Substitutions in a nanobody designed against a sturgeon zona pellucida protein

The target is the zona pellucida sperm-binding protein 1/4 Ig-like domain-containing protein of Acipenser ruthenus.

Target sequence: MMLKVPKDEFIDLTIKFLVVDANGRYVFAEHIASQCKYSVKKDLDESWLFETAYDGCYVQMEGNQASLQVVLLATAADGRIEITENVPVKCIITTDVEPHPTDYPMNRFTMGDPLYC

Starting nanobody, numbered sequentially rather than by an antibody scheme: QVQLVETGGGLVQAGGSLRLSCAASGNNVSDSINGWYRQAPGKQRELVAAILSRGNIKYADSVQGRFTISRDNAKNAVYLQMNSLTPEDTAVYFCNALDPLADEDDDDYNYWGQGTQVTVSS

This is the structural model for those sequences.
Amino acid sequence: MMLKVPKDEFIDLTIKFLVVDANGRYVFAEHIASQCKYSVKKDLDESWLFETAYDGCYVQMEGNQASLQVVLLATAADGRIEITENVPVKCIITTDVEPHPTDYPMNRFTMGDPLYC
Amino acid sequence: QVQLVETGGGLVQAGGSLRLSCAASGNNVSDSINGWYRQAPGKQRELVAAILSRGNIKYADSVQGRFTISRDNAKNAVYLQMNSLTPEDTAVYFCNALDPLADEDDDDYNYWGQGTQVTVSS
Repeated sequence: MMLKVPKDEFIDLTIKFLVVDANGRYVFAEHIASQCKYSVKKDLDESWLFETAYDGCYVQMEGNQASLQVVLLATAADGRIEITENVPVKCIITTDVEPHPTDYPMNRFTMGDPLYC
Repeated sequence: QVQLVETGGGLVQAGGSLRLSCAASGNNVSDSINGWYRQAPGKQRELVAAILSRGNIKYADSVQGRFTISRDNAKNAVYLQMNSLTPEDTAVYFCNALDPLADEDDDDYNYWGQGTQVTVSS
């Protein structure tokens, strides 16, 4: 499962990802990445990329649908939180379709798209 | 070092109100993700309310419309106004702060207060 944020969305801001546990607790994905099978990095095109295995922490499996509640943070260099966006990442796993990276919507501050795979 | 201290807990009748206060030191509440969590006996600690940013506030479904989270940057404090209380709101309430500037190798990114007891009698 992956969420990709194009480099042009948040000029001069640092992107961080929160995940939400089963009790609604917010945790920084980068602080638990190694134990939770997450990857938080810049991709080759300098986009921000969040990835998780389907058995990563807090990934909910319901039939062939995987879901994870993510919050996108954009912070200034002084630590001020400028933007927050709730991102319900959802993937439908099918045997006939090769999984591909989920694109971030081109609408800069509109998140809530149903599928990030 | 960041420290969080909760006050304002106590015993209240059902239908009553309480206001919890979280005094923070060693950080700026405006530069953190602030939350209130609660833990009832035999249950896990659960989200009550969080301020993710200015204008982005999340409430648990069970408290929506009854509770209001706020913060005062000048006093470096976070508040929880609790109205229309029921016995099901009985729990220890914890203030939480997440530091978005903490590096991935830093153990000091997630801070909790000691908790304040709220008891709602029928």

Every structure and effect reported here rests on computer prediction, not measurement.

Nanobody D31, in CDR1, grazes the target's D78–R80 loop, while L98, in CDR3, rests against target strand residues Y26 and F28. What do D31I and L98F do together?

Result: Predicted affinity decreases sharply, and the starting design remains the current lead. The variant cannot be placed reliably on the target, so its contacts offer no explanation.

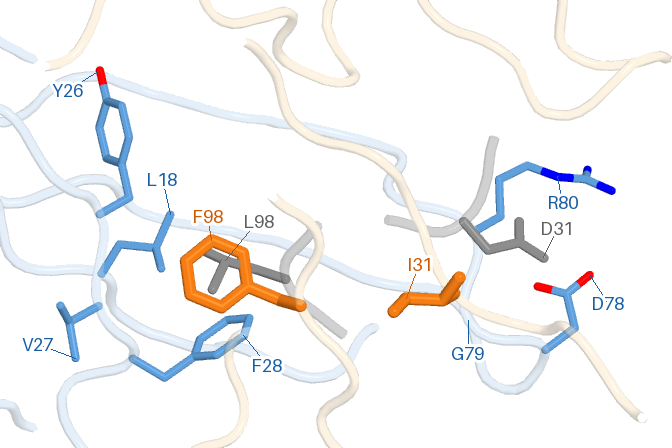
D31I and L98F near target Y26, F28 and D78–R80, with old side chains gray, new ones orange and target residues blue. The close-ups each come from a single predicted structure, whose polar contacts are dashed; the discussion ignores those that don't recur across predictions.

Nanobody N110, in CDR3, has no consistent contact with the target. How does N110D fare?

Result: Computed binding goes up, and this variant becomes the current lead. D110 forms a salt bridge with target R25. Aspartate is about the size of asparagine, so the added negative charge probably explains the gain.

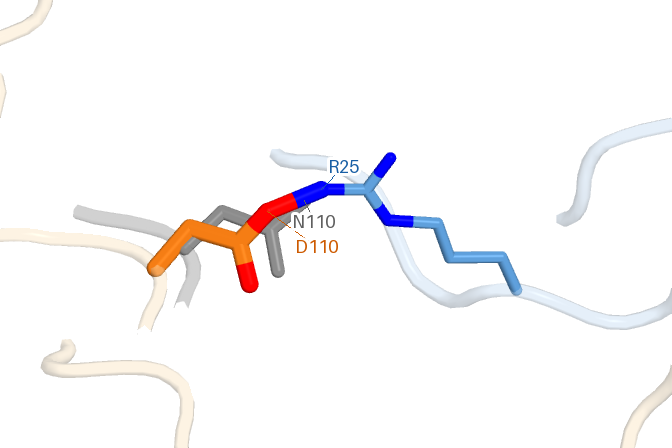
N110D beside target R25.

In CDR2, S53 touches and hydrogen-bonds to target T84. In CDR3, P100 lies against target T75 and I81. What follows from S53D with P100W?

Result: Predicted binding is stronger, and both substitutions join the current lead. D53 keeps the contacts with target T84 and adds a hydrogen bond to its backbone, while W100 meets target K16, F28 and T75. Nanobody Y37 and Y109 also gain hydrogen bonds to the target backbone. The broad indole ring may cover this surface better than proline, but neither substitution is tested alone.

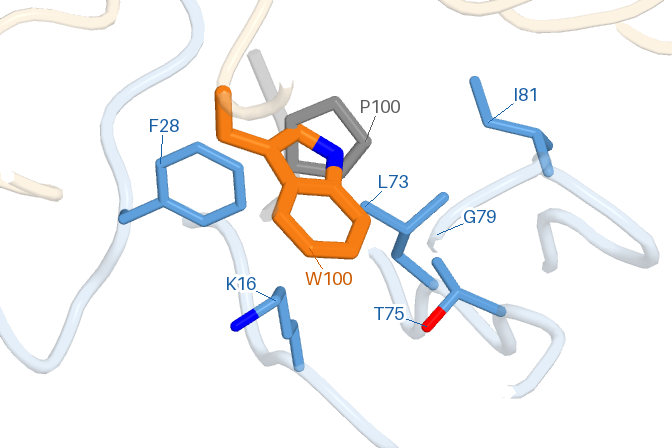
P100W among target K16, F28, T75 and I81.

Nanobody S32, in CDR1, only brushes target I81, and D53 hydrogen-bonds to the side chain and backbone of target T84. What happens with S32W and D53S?

Result: Computed binding drops steeply. W32 finds no stable partner, and S53 keeps only the side-chain hydrogen bond to target T84. Nanobody E104 also comes close to the like-charged target E30. Either substitution could be responsible.

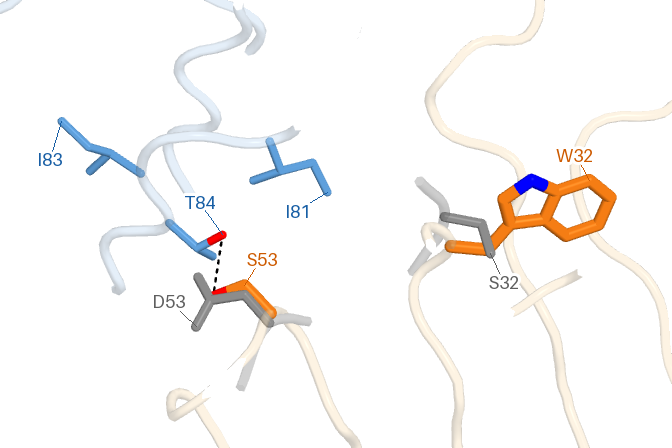
S32W and D53S with target I81, I83 and T84.

A50, in CDR2, sits against target Y26, and D107, in CDR3, skims H31 in a target helix. What is the effect of A50L with D107E?

Result: The pair is predicted to weaken binding greatly. L50 still meets target Y26 and E107 holds no contact, while framework Y37 and L47 lose their hydrogen bonds to the target backbone at G24 and N23. The bulkier leucine may prop the framework away, although its effect is not isolated.

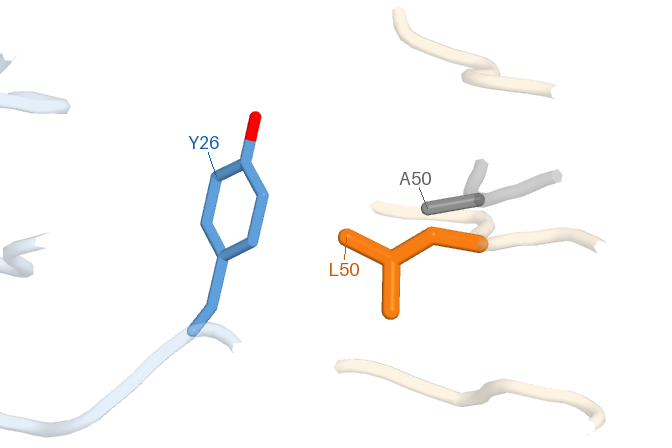
A50L next to target Y26.

Nanobody L98 contacts target Y26. Nanobody Y109 lies against target F28 and H31 and hydrogen-bonds to the F28 backbone. How does a variant with L98Y and Y109S compare?

Result: Predicted binding is much weaker. Y98 reaches target F28 and H31, but S109 loses contact, the nanobody shifts, and the same framework hydrogen bonds disappear. A tyrosine at 98 apparently cannot stand in for the one at 109.

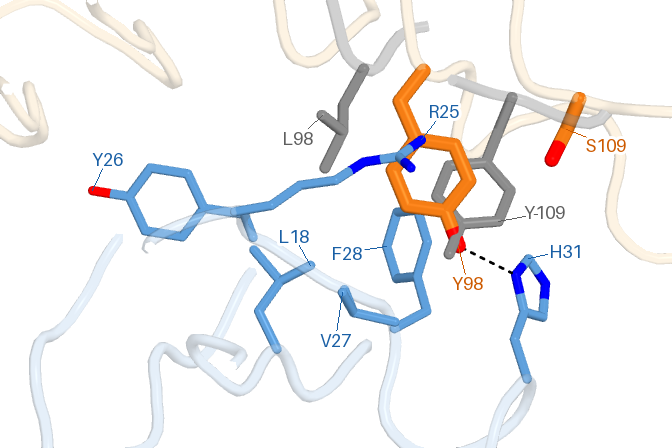
L98Y and Y109S near target Y26, F28 and H31.

N56, in CDR2, hydrogen-bonds to target T84 and N86, and nanobody L98 leans on target Y26. What about N56Q with L98F?

Result: Predicted affinity decreases greatly, with no dependable binding arrangement. Every variant with an aromatic ring at 98 has fared badly, suggesting that leucine fits this space better, though each carries a second substitution.

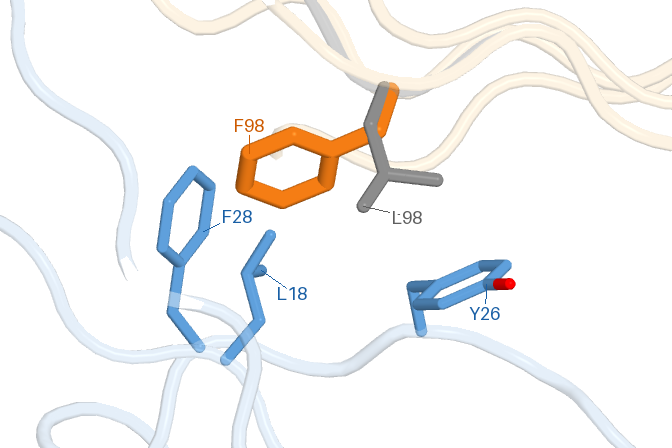
L98F with target L18, Y26 and F28.

Nanobody S32 makes only glancing contact with target I81. What does S32N do alone?

Result: It is predicted to be very harmful. N32 still just brushes I81. Elsewhere, nanobody Y109 loses its hydrogen bond to target F28, and nanobody E104 approaches target E30. Serine may help set the shape of CDR1, but its own contacts do not explain the loss.

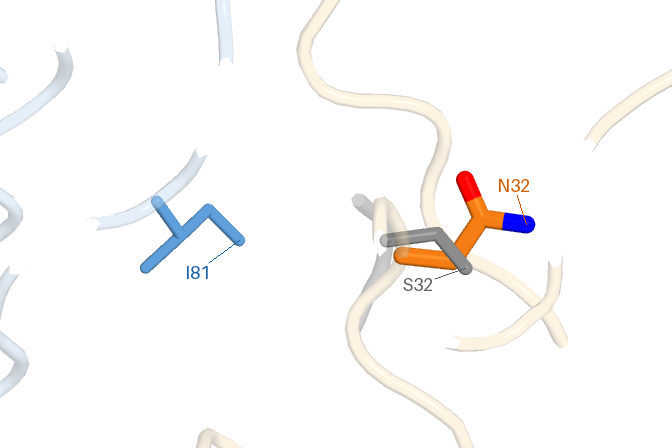
S32N beside target I81.

In the current lead, D31 forms a salt bridge with target R80, and L52, in CDR2, nestles among target Y26, V71 and T84. How do D31M and L52Y affect binding?

Result: Computed binding goes far down, and no trustworthy complex emerges. Losing the charge pair and crowding the leucine's site are both plausible causes.

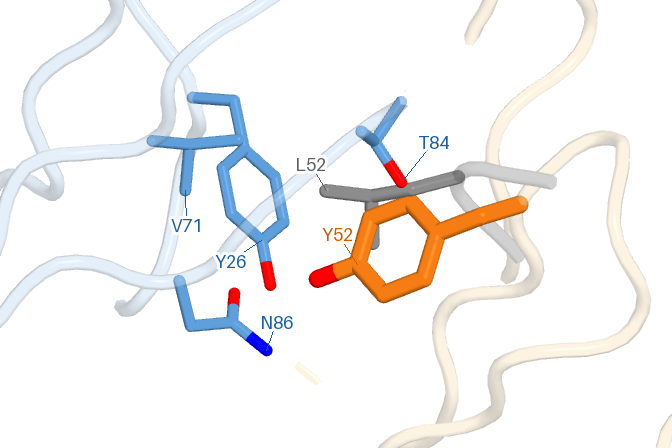
L52Y among target Y26, V71, T84 and N86.

I33, in CDR1, lightly touches target L18, Y26 and I81, while nanobody D53 hydrogen-bonds to target T84. What comes of I33L with D53R?

Result: Predicted binding is far weaker, and the nanobody's placement becomes uncertain. Arginine may be too long for the close approach to T84, but I33L could also contribute.

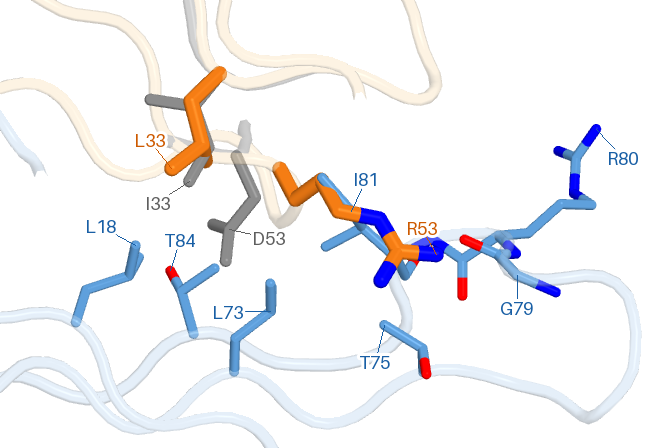
I33L and D53R near target L18, I81 and T84.

Nanobody D53 bonds to both the backbone and side chain of target T84, while K58, also in CDR2, hardly reaches target Y26. What do D53S and K58N do together?

Result: Predicted affinity increases, making this the current lead, with K58N, P100W and N110D carried forward. N58 hydrogen-bonds to target Y26 and N86. The restored S53 keeps a hydrogen bond to target T84, whose backbone now bonds to nanobody N56. The short amide at 58 plausibly suits these polar groups better than a long, flexible lysine, though the two substitutions are not separated.

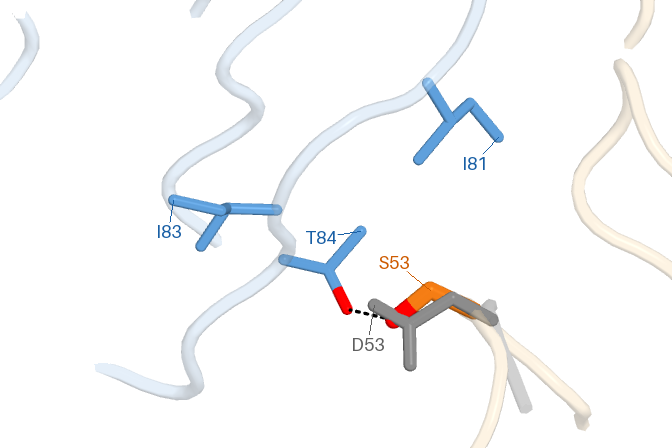
D53S with target I81, I83 and T84.

Nanobody W100 now covers target F28, L73 and I81 and hydrogen-bonds to the backbone of target G79. Its neighbor L101 rests on target G79 and R80. What happens with W100T and L101N?

Result: The pair is predicted to be very harmful. T100 retains target L73 and I81 and makes a backbone hydrogen bond to target K16, but loses F28 and the bond to G79. N101 keeps only target G79. Reduced nonpolar coverage is a likely cause.

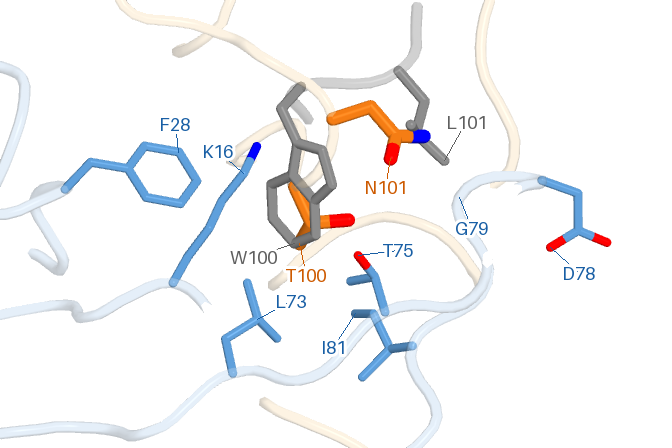
W100T and L101N near target K16, F28, L73, G79 and I81.

Nanobody L101 lies along the target loop at G79 and R80. How does L101N fare with W100 left in place?

Result: Computed binding again goes down sharply. N101 only skims target D78 and G79, and CDR2 loses contacts with target Y26 and T84. This substitution is enough for a large loss, perhaps because leucine's grip on the loop steadies the wider interface.

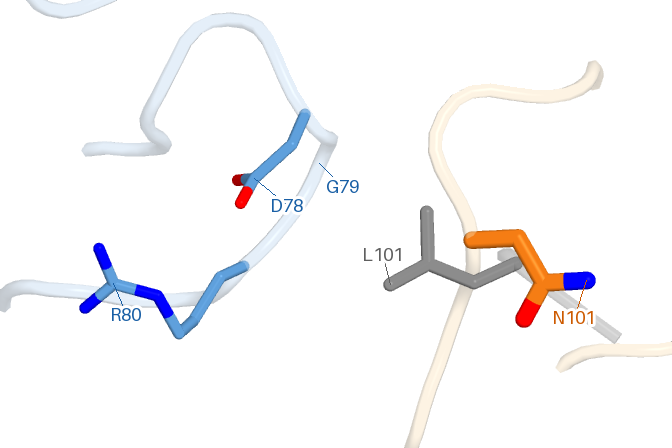
L101N beside target D78, G79 and R80.

Nanobody W100 spans target F28, L73 and I81, and nanobody D110 pairs with target R25. What if the residues trade places through W100D and D110W?

Result: Predicted affinity decreases. D100 merely grazes target G79–I81, and the nanobody shifts. W110 lies against target Y26 and hydrogen-bonds to its backbone, which apparently does not repay the lost salt bridge and hydrophobic contacts.

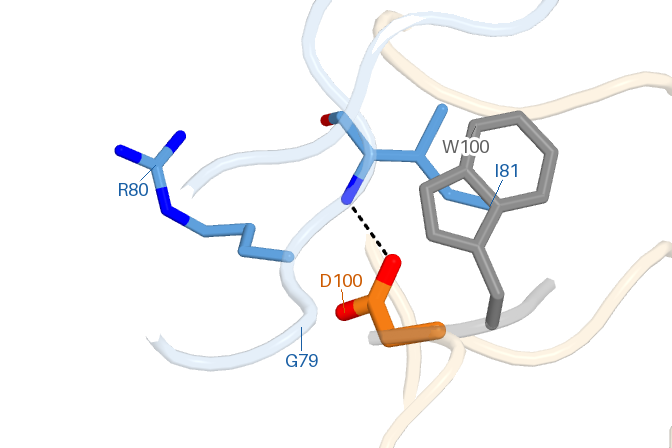
W100D near target G79, R80 and I81.

Nanobody S32 still sits at the edge of target I81. What does S32N do now that the current lead has S53 and N58?

Result: It is once more predicted to weaken binding greatly. N32 adds no contact, nanobody N56 loses its bond to the target T84 backbone, and nanobody L98 leaves target Y26 for L18. The repeated loss suggests that position 32 needs a small residue for reasons beyond direct contact.

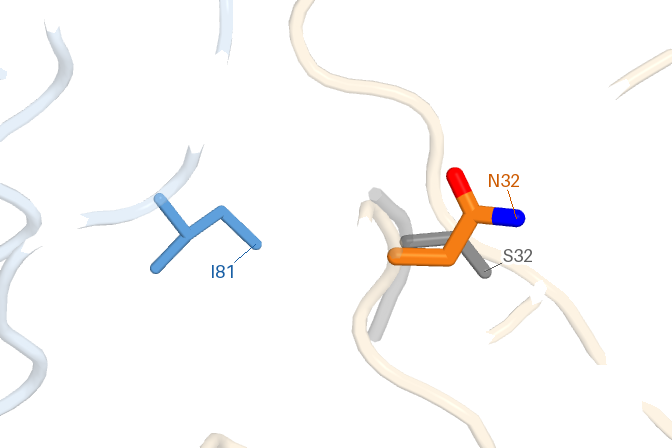
S32N and target I81.

Nanobody W100 contacts target F28, L73 and I81, while nanobody Y109 contacts target F28 and H31. What is the effect of W100R with Y109R?

Result: Predicted binding is much weaker, with no reliable placement. Replacing both aromatic rings with positive charges probably suits this largely nonpolar patch poorly.

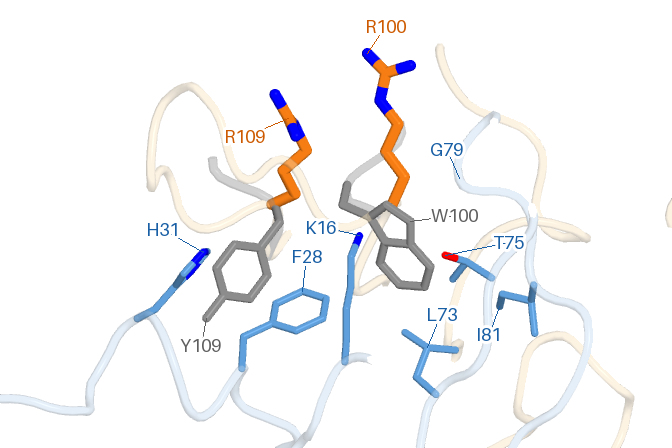
W100R and Y109R among target K16, F28, H31, L73 and I81.

Nanobody S53 sits against target T84 and hydrogen-bonds to it. What does S53R do alone?

Result: Predicted affinity decreases steeply, and the complex cannot be modelled with confidence. Serine and aspartate both serve here, so arginine's length or positive charge is the likely problem.

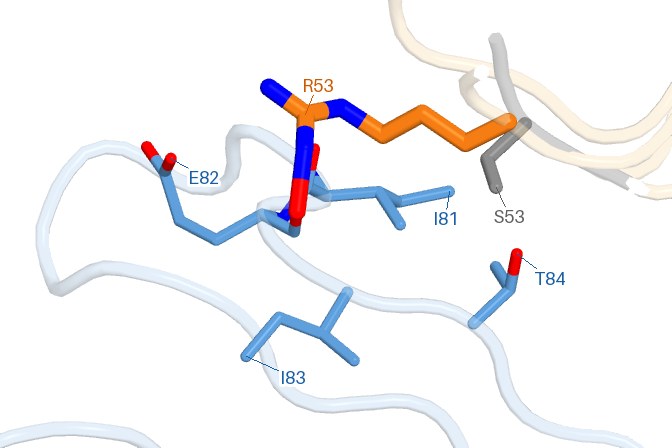
S53R beside target I81–T84.

Nanobody D31 rests against target R80. How does D31W compare?

Result: Computed binding goes down. W31 makes no lasting target contact, and CDR2 gives up some contacts with target Y26 and T84. A small acidic residue seems the better neighbor for positively charged R80.

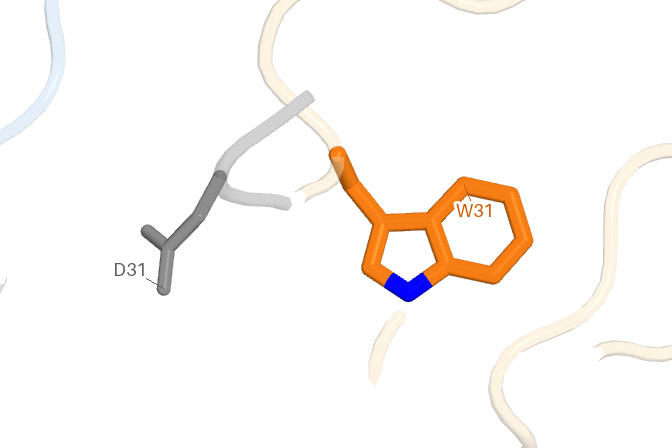
D31W in the nanobody.

The best design overall is the variant made by D53S with K58N. It differs from the start by K58N, P100W and N110D, and its predicted binding is much stronger, with a confidently modelled interface.

Final sequence: QVQLVETGGGLVQAGGSLRLSCAASGNNVSDSINGWYRQAPGKQRELVAAILSRGNINYADSVQGRFTISRDNAKNAVYLQMNSLTPEDTAVYFCNALDWLADEDDDDYDYWGQGTQVTVSS

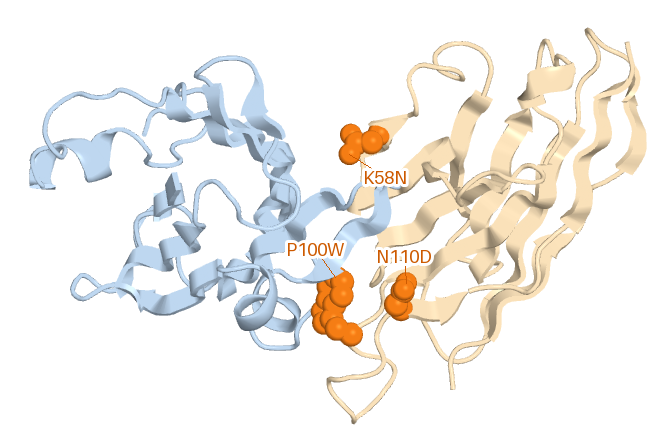
The final complex, with the target pale blue, the nanobody pale orange and side chains that differ from the start as orange spheres.

Against this target, the predictions favor a CDR3 that combines hydrophobic coverage with a well-placed charge. That means leucine at 98 against target Y26 and F28, tryptophan at 100 over target F28, L73 and I81, leucine at 101 on target G79 and R80, and tyrosine at 109 against target F28 and H31. Aspartate at 110, paired with target R25, is the only gain traced to a single substitution.

In CDR2, they favor compact polar residues, S53, N56 and N58, that hydrogen-bond to target T84, N86 and Y26, beside the modest nonpolar side chains of A50 and L52. Framework Y37 and L47 hold the target backbone at G24 and N23, and CDR1 does best with serine at 32 and aspartate at 31, near target R80.

The clearest things to avoid in the nanobody are asparagine at 32 or 101, arginine at 53 and tryptophan at 31, each predicted to be harmful alone. Paired substitutions argue less firmly against aromatic rings at 98, extra bulk at 50 or 52, and removing the rings at 100 and 109.